The target was rubrerythrin from Bacillota, with this sequence: MASQKLLDLIIEAMKDERHDRKKYKLMMEMTKSDLVRNQIRFAYIDEGIHYKMFRQIYFELTGKWIDVVRPPVKLAPTLIGNVKTSIDGELAAVEMYREIRSMLTLRSQRDRLFRIITDEQEHATRFVYVYSILK

The starting binder was an antibody Fv, made of a heavy-chain and a light-chain variable domain: VH: QVQLVESGGGVVQPGRSLRLSCAASGFTFSSYEMHWVRQAPGKGLEWVAVISSDGDKKYSVDSVKGRFTISRDNSKNTLFLQMNSLRAEDTAVYYCAKVKSVIVPDDAMDVWGQGTTVTVSS VL: QSVLTQPPSVSAAPGQKVTISCSGSSSNIVGSDVSWYQQLPGTAPKLLIYDDEERPSGIPDRFSGSKSGTSTTLGITGLQTGDEADYYCGTRDDDLKGGVFGGGTKLTVL

Structure prediction before any mutation:
């Protein structure tokens, strides 16, 4: 049986993924640069995929579907400010999702978390690249 | 002001062809994904086809696949729907629609034309 | 693969509140942004709600949207006779690579 801590972390991950998807959509509208917009788009697309993956894992662990209310998105006034907070958020997600993975026992679930974790590392790298373009 | 105006509808016999046009103004047409949506008399909205901003990617609903072709001419700000092998069930008002955002393909359709009527009957 | 399901009709008196449901699947509503459209008699559809809950400029706040799981809801408060129309939910479908609409709901204001 899945622990309540694991289920609570998965719910938190789902909230973060919905929050970040909306945030990244709004950030793409803050730039006229196709290069910058395309970097953000990679993260935007992945957040939607990650939400579905966490949702599926929750169902596999409990037999029940769950969905979350998206937390409010509060943007910094500038794109570069949002890029900075997004780097911090993506790296924090890497650490939280490694904790989730450590609590999963099925290989298929662990492999899906590995993909999600490496995607969050990729997003942080892309946002550092965007930061270097904007500074 | 953003505006879409459809034309090319009419009454035709089954098996014939029509080409619909949608003239766009008031926005940078070449930046936006465009859609065709139809509505049969007394029925709901049915998505028909979509084309990417550069025209390279096209998708259509299965019921028109192989018969209808969506296209665009960005130099003339015009969207097209070539409708071949028309059937009675293609009878509808045809709308063109623009997506709200240039960012992702799952965006809403914020501007619609007034529609052009296609009637397929013998 | 999935059809969006809406009730065929709803009705309420002027000044009242009504909700219109739209049920879909994981291939459309869960991973995609939901939009709502109003079609007044004899007119083209008009965007009411995008990104699940956002209102375009000019749409009054008595129109609202929400999404939970494979289901989404349009809420209309302070009903007016001018709200009598057909209402459609819309989204993208991962499997079809294109748009999908609900069957539509006729709102009658009595």
């Amino acid at each position: 049986m899945a622990s309540q801590k694991l289920l609570d972390l998965i719910i938190e991950a789902m909230k973060d993924e919905r929050h970040d998807r909306k945030k990244y959509k709004l950030m793409m509208e803050m730039t006229k640069s196709d290069l910058v917009r395309n970097q953000i788009r990679f993260a935007y697309i992945d957040e939607g995929i990650h939400y579905k993956m966490f949702r599926q894992i929750y169902f596999e662990l409990t037999g029940k579907w769950i969905d979350v209310v998206r937390p409010p998105v509060k943007l910094a006034p500038t794109l570069i400010g949002n890029v900075k907070t997004s780097i911090d958020g993506e790296l924090a997600a890497v650490e939280m999702y490694r904790e989730i993975r450590s609590m999963l026992t099925l290989r298929s679930q662990r492999d899906r978390l590995f993909r999600i974790i490496t995607d969050e590392q990729e997003h942080a790298t892309r946002f550092v690249y965007v930061y270097s373009i904007l500074k | 002001q953003v505006q879409l105006v459809e034309s090319g509808g009419g009454v035709v016999q089954p098996g014939r062809s029509l080409r619909l046009s949608c003239a766009a103004s008031g926005f940078t047409f070449s930046s936006y994904e465009m859609h065709w949506v139809r509505q049969a008399p007394g029925k709901g909205l049915e998505w028909v086809a979509v084309i990417s901003s550069d025209g390279d990617k096209k998708y259509s609903v299965d019921s028109v696949k192989g018969r209808f072709t969506i296209s665009r001419d960005n130099s003339k700000n015009t969207l097209f729907l070539q409708m071949n092998s028309l059937r009675a069930e293609d009878t509808a008002v045809y709308y063109c629609a623009k997506v709200k955002s240039v960012i992702v393909p799952d965006d809403a359709m914020d501007v619609w034309g007034q529609g052009t009527t296609v009637t397929v009957s013998s | 693969q999935s059809v969006l399901t809406q009730p065929p009709s709803v009705s309420a008196a002027p000044g009242q509140k009504v909700t219109i449901s739209c049920s879909g699947s994981s291939s459309n509503i869960v991973g995609s942004d939901v939009s709502w459209y109003q079609q007044l008699p004899g007119t083209a559809p008009k965007l009411l709600i995008y990104d699940d809950e956002e209102r375009p400029s000019g749409i009054p706040d008595r129109f609202s949207g929400s999404k939970s799981g494979t289901s989404t809801t349009l809420g209309i408060t302070g009903l007016q006779t001018g709200d009598e129309a057909d209402y459609y939910c819309g989204t993208r479908d991962d499997d079809l690579k294109g748009g999908v609409f609900g069957g539509g709901t006729k709102l009658t204001v009595l």

The site lay mostly on the target's helices, which presented Arg18, Arg21, Lys22, Lys25, Met28, Glu29, Arg37, Arg41, Tyr44, Tyr51, Lys52 and Arg55, with Asp67 and Arg70 supplied by a loop region. Residues are numbered sequentially along each chain, without an antibody numbering scheme, and binder residues are marked as heavy-chain or light-chain. None of these antibodies was made or assayed, so every structure and every effect on binding is a prediction.

The first variant had aspartate in place of light-chain Glu54, and predicted affinity increased over the starting design. The starting antibody could not be placed on the target with confidence, so there were no reliable glutamate contacts for comparison. The new aspartate, in CDR-L2, formed salt bridges with target Lys22 and Arg70. Both side chains carry a negative charge, but aspartate is shorter by a methylene group. It may have held its carboxylate at a better distance from these basic residues, or had less flexibility to lose on binding. This variant became the best design so far.

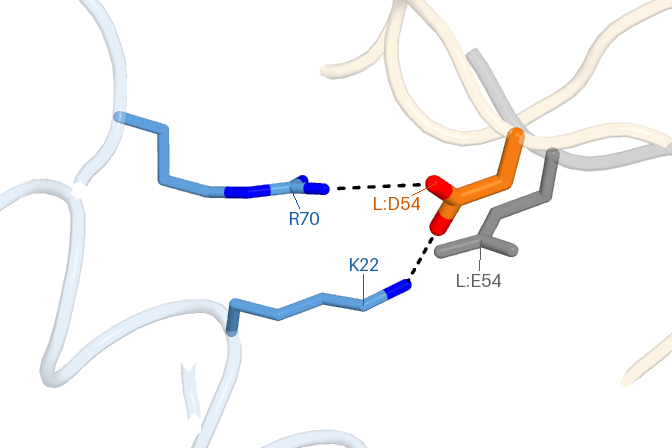
Aspartate in place of light-chain Glu54, with the old side chain in gray, the new one in orange, and target Lys22 and Arg70 in blue. These views use one predicted model apiece and draw its polar contacts as dashes; the discussion ignores those that don't recur across predictions.

With histidine in place of light-chain Gly31, predicted affinity decreased relative to the best design so far. The glycine, in CDR-L1, had made only glancing contact with target Arg21, Gly48, Tyr51 and Lys52. Histidine grazed the same residues apart from Tyr51 and formed nothing firmer, while light-chain Asp51 lost its backbone hydrogen bond to target Arg70. Glycine takes up little room and permits backbone angles that other residues resist, so the ring may have disturbed the loop's fit without giving anything in return. The glycine was retained.

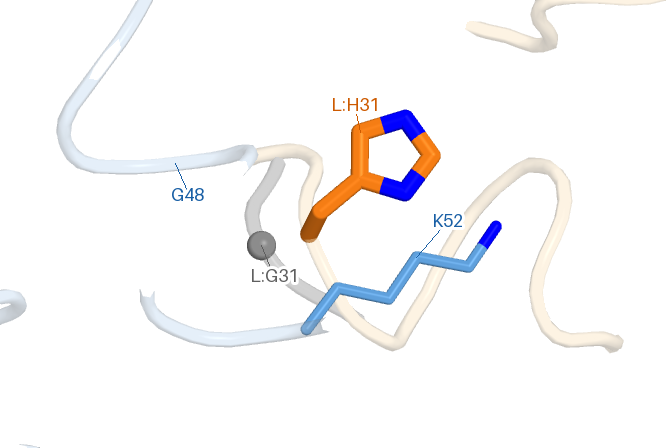
Histidine in place of light-chain Gly31, shown with target Gly48 and Lys52.

Aspartate in place of heavy-chain Ser101 decreased predicted affinity. The serine, in CDR-H3, had rested against target Glu29 and formed a hydrogen bond with it. With aspartate there, the model no longer gave a dependable arrangement of the complex, so the new contacts were unknown. A likely explanation was that a hydroxyl can donate a hydrogen bond to glutamate, whereas another carboxylate normally cannot and is repelled by it. The mutation was not kept.

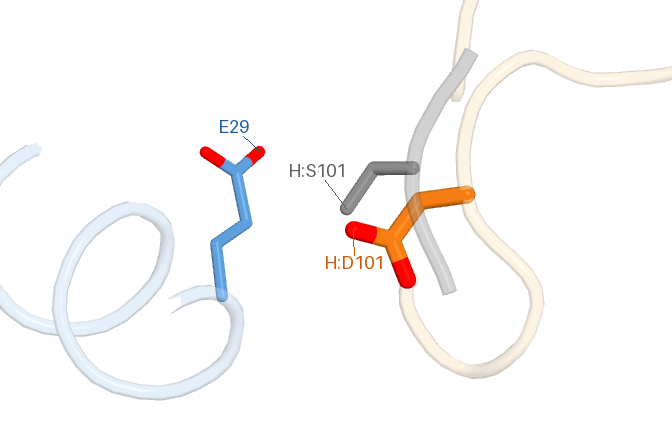
Aspartate in place of heavy-chain Ser101, shown with target Glu29.

The next variant carried threonine in place of light-chain Asp33, and its predicted affinity decreased sharply. This CDR-L1 aspartate had made salt bridges with target Arg21 and Lys25 and a hydrogen bond with target Tyr44. The threonine variant could not be positioned reliably, which left only the old contacts to reason from. Threonine is neutral and branches close to the backbone. It could not have reproduced the charge pairing, and that loss probably contributed to the result. Aspartate stayed.

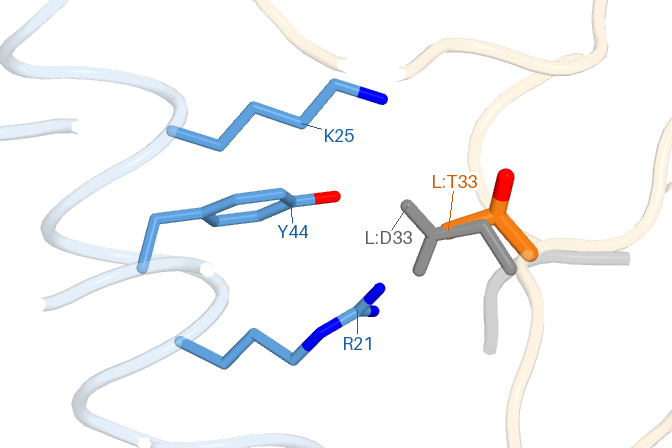
Threonine in place of light-chain Asp33, shown with target Arg21, Lys25 and Tyr44.

Asparagine in place of light-chain Ser32, the adjacent residue in CDR-L1, brought an increase in predicted affinity. Serine had only brushed target Arg21, and asparagine did the same, so the contacts did not explain the gain. An amide offers different hydrogen bonds from a hydroxyl and might have steadied the loop, but that was conjecture. The mutation joined light-chain Asp54 in the best design so far.

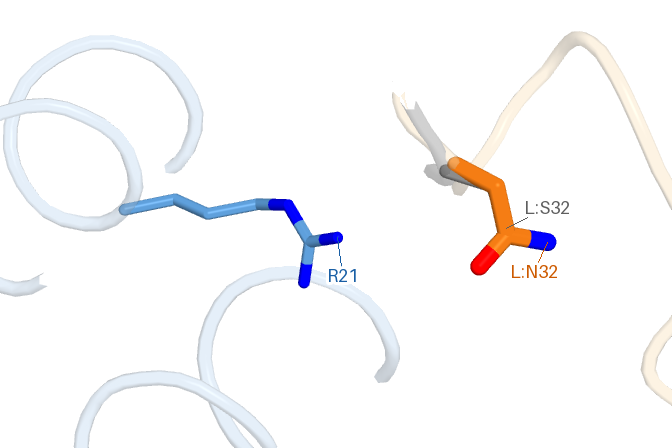
Asparagine in place of light-chain Ser32, shown with target Arg21.

On that background, serine in place of light-chain Asp33 decreased predicted affinity. Where aspartate had paired with target Arg21 and Lys25 and hydrogen-bonded to Tyr44, serine scarcely reached the basic residues. The effects extended into CDR-H3: heavy-chain Ser101 lost its hydrogen bond to target Glu29, heavy-chain Val102 came away from target Arg37, and heavy-chain Ile103 no longer lay against target Lys25. Neither serine nor threonine had matched aspartate, which suggested that polarity alone was insufficient here and that the negative charge mattered. The variant was set aside.

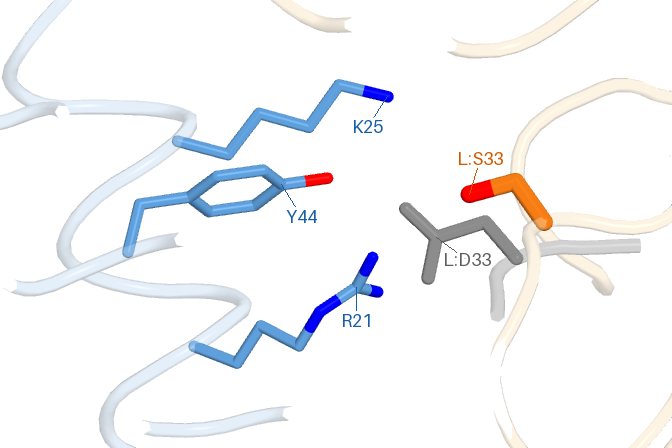
Serine in place of light-chain Asp33, shown with target Arg21, Lys25 and Tyr44.

Valine in place of heavy-chain Ile103 produced a large increase in predicted affinity. The isoleucine, in CDR-H3, had lain against target Lys25 and Met28. Valine kept the contact with Met28, settled against target Glu29 and Arg37, and made a backbone hydrogen bond to target Arg41. Its neighbors adjusted too, with heavy-chain Val104 taking over the packing against target Lys25 and heavy-chain Val102 giving up its contact with target Arg37.

Isoleucine and valine are both hydrophobic and branched at the beta carbon, and they differ by a single carbon. The smaller residue seemed to let the loop sit more snugly against the helices, close enough for a backbone interaction. This variant became the best design so far.

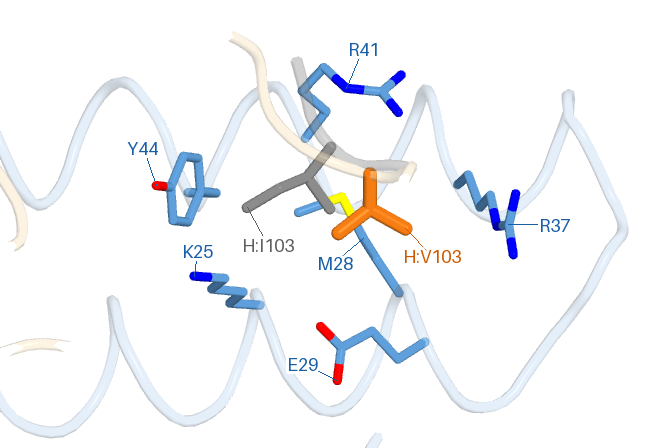
Valine in place of heavy-chain Ile103, shown with target Lys25, Met28, Glu29, Arg37, Arg41 and Tyr44.

When proline was put in place of the new heavy-chain Val103, predicted affinity decreased. Proline preserved the contact with target Arg37 and the backbone hydrogen bond to Arg41, but lost valine's packing against Met28 and Glu29. Elsewhere, light-chain Val30 gained contact with target Lys52 and light-chain Asp33 gained a hydrogen bond to target Tyr44, yet these did not compensate. Taken with the isoleucine result, this pointed to a need for a particular shape, since proline's ring folds back onto the backbone and probably could not fill the space as valine did. Valine was kept.

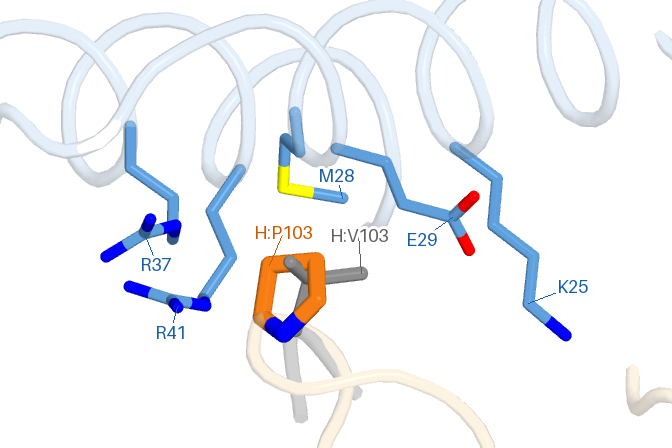
Proline in place of heavy-chain Val103, shown with target Lys25, Met28, Glu29, Arg37 and Arg41.

Tyrosine in place of light-chain Ser26 led to a steep decrease in predicted affinity. This CDR-L1 serine had made a backbone hydrogen bond to target Lys52, whereas tyrosine simply leaned on the lysine. Light-chain Val30 also lost its packing against target Tyr51, and light-chain Asp33 lost its salt bridge with target Lys25. A bond involving the backbone can still depend on the side chain, because the side chain influences where the backbone sits. The bulky ring may have displaced the loop enough to affect residues well along it. The serine remained.

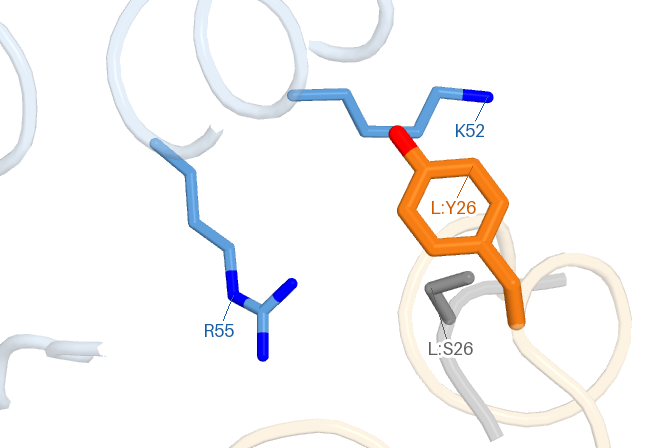
Tyrosine in place of light-chain Ser26, shown with target Lys52 and Arg55.

In CDR-L2, tyrosine in place of light-chain Asp52 greatly decreased predicted affinity. Aspartate had formed a salt bridge with target Arg18, which tyrosine hardly touched. A salt bridge appeared between light-chain Lys67, in the framework, and target Asp67. However, the backbone hydrogen bonds from light-chain Ser26 to target Lys52 and from light-chain Asp51 to target Arg70 disappeared, as did the packing of light-chain Val30 against target Tyr51. Removing the charge and adding bulk apparently shifted the light chain on the target. The mutation was dropped.

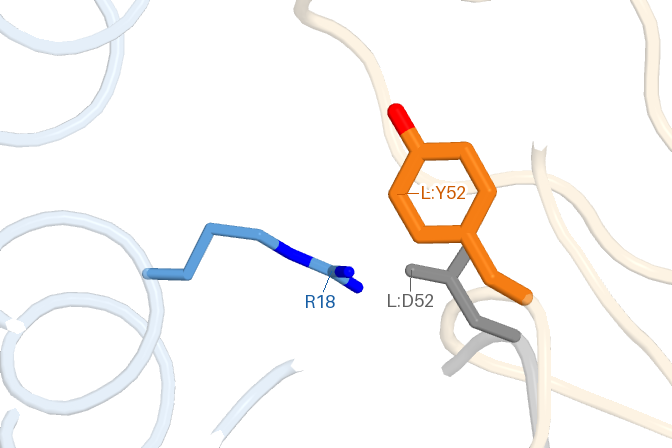
Tyrosine in place of light-chain Asp52, shown with target Arg18.

A variant with threonine in place of heavy-chain Ser101 showed a decrease in predicted affinity. Although threonine retained a hydroxyl, it pressed against target Lys25 and Glu29 without making serine's hydrogen bond to Glu29. Heavy-chain Val103 lost its packing against target Met28 and Glu29 and gained packing against Arg41. Heavy-chain Val102 also met target Arg37, and light-chain Asp33 hydrogen-bonded to target Tyr44.

The extra methyl group may have turned the hydroxyl away and nudged CDR-H3 into a poorer position. Together with the aspartate variant, this suggested that the position suited a small, unbranched hydrogen-bond donor. Serine stayed in the design.

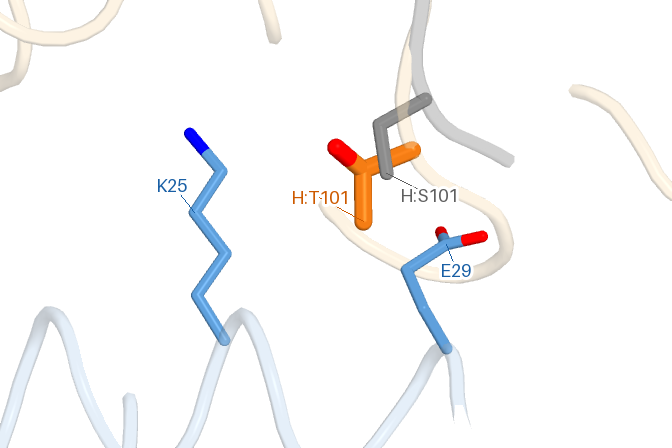
Threonine in place of heavy-chain Ser101, shown with target Lys25 and Glu29.

With proline in place of heavy-chain Val104, predicted affinity decreased by a wide margin. Valine had nestled against target Lys25 and Tyr44, while proline lay against Arg41 instead. Contacts changed across CDR-H3. Heavy-chain Val103 picked up target Lys25 but lost its contact with Arg37 and its backbone hydrogen bond to Arg41, and heavy-chain Val102 moved onto target Arg37. The salt bridge with target Lys25 passed from heavy-chain Asp107 to heavy-chain Asp106. Proline restricts the backbone and lacks an amide hydrogen, so it probably forced a loop shape that fitted less well. The variant was not carried forward.

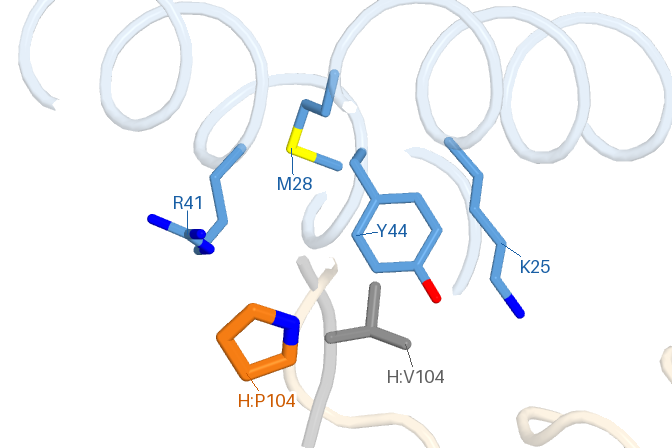
Proline in place of heavy-chain Val104, shown with target Lys25, Met28, Arg41 and Tyr44.

Tryptophan in place of light-chain Gly31 caused a large decrease in predicted affinity. In the best design so far, glycine lightly touched target Arg21 and Lys52. Tryptophan made fuller contact with Lys52, but hydrogen bonds were lost across the interface: that of heavy-chain Ser101 to target Glu29, and the backbone bonds of light-chain Ser26 to target Lys52 and light-chain Asp51 to target Arg70. The last of these had also gone with histidine, consistent with a position that could not take a ring without disturbing other loops. Glycine was again retained.

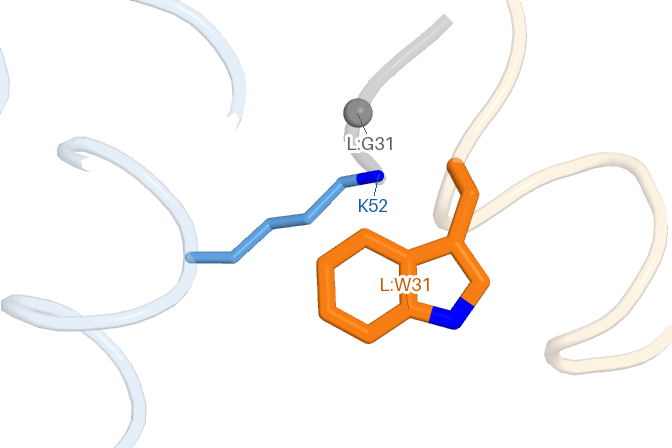
Tryptophan in place of light-chain Gly31, shown with target Lys52.

Proline in place of light-chain Glu53 decreased predicted affinity. This CDR-L2 glutamate had both lain along target Arg70 and formed a salt bridge with it. Proline kept the packing but had no charge to offer, and light-chain Val30 lost its contact with target Tyr51. The missing salt bridge was the simplest explanation, although a stiffer backbone might have contributed. The glutamate was kept.

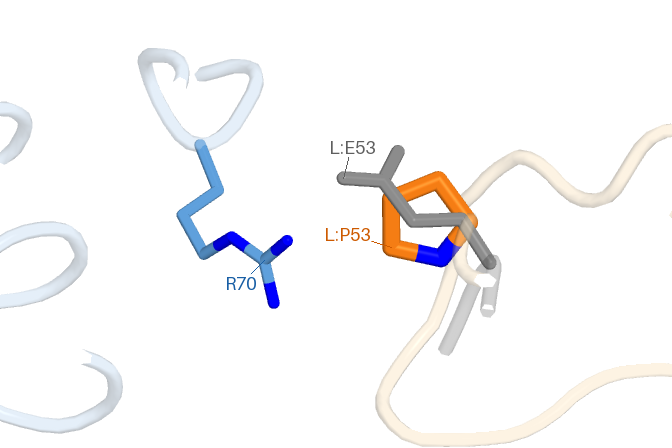
Proline in place of light-chain Glu53, shown with target Arg70.

The best design overall carried aspartate in place of light-chain Glu54, asparagine in place of light-chain Ser32 and valine in place of heavy-chain Ile103. Its predicted affinity was far higher than that of the starting antibody, and its interface was modelled with confidence.

Its sequence was: VH: QVQLVESGGGVVQPGRSLRLSCAASGFTFSSYEMHWVRQAPGKGLEWVAVISSDGDKKYSVDSVKGRFTISRDNSKNTLFLQMNSLRAEDTAVYYCAKVKSVVVPDDAMDVWGQGTTVTVSS VL: QSVLTQPPSVSAAPGQKVTISCSGSSSNIVGNDVSWYQQLPGTAPKLLIYDDEDRPSGIPDRFSGSKSGTSTTLGITGLQTGDEADYYCGTRDDDLKGGVFGGGTKLTVL

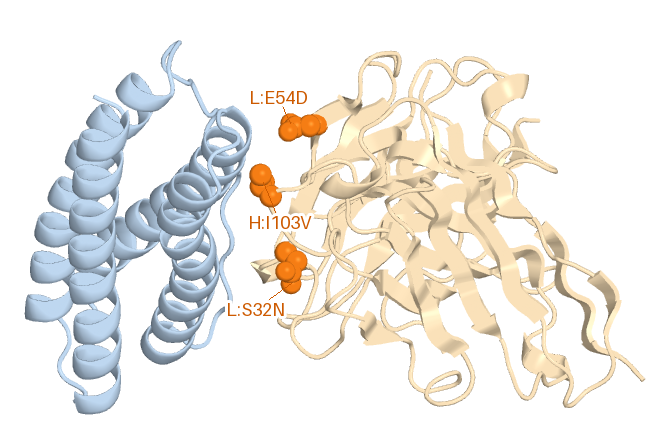
The whole final complex, with the target in pale blue, the binder in pale orange, and the side chains that differ from the start as orange spheres.

Against this largely basic site, the predictions favored well-placed acidic side chains. Light-chain Asp33 paired with target Arg21 and Lys25. In CDR-L2, light-chain Asp51 paired with target Lys22 and Lys25, light-chain Asp52 with target Arg18, and light-chain Glu53 with target Arg70. At light-chain position 54, facing target Lys22 and Arg70, aspartate was preferred to glutamate. Heavy-chain Asp107 and light-chain Asp94 added salt bridges with target Lys25 and Lys52, respectively, although they, like light-chain Asp51, were never varied.

Elsewhere, the predictions favored compact residues. In CDR-H3, these were heavy-chain Ser101 for its hydrogen bond to target Glu29, heavy-chain Val103 against target Met28, Glu29 and Arg37, and heavy-chain Val104 against target Lys25 and Tyr44. In CDR-L1, light-chain Ser26 and Gly31 were best left small, light-chain Val30 covered target Tyr51 and Arg55, and light-chain Asn32 was preferred to serine for no evident reason. The predictions argued against neutralizing the light-chain acids, placing an acid beside target Glu29, putting aromatic rings at light-chain positions 26, 31 or 52, and introducing proline at heavy-chain positions 103 or 104 or light-chain position 53.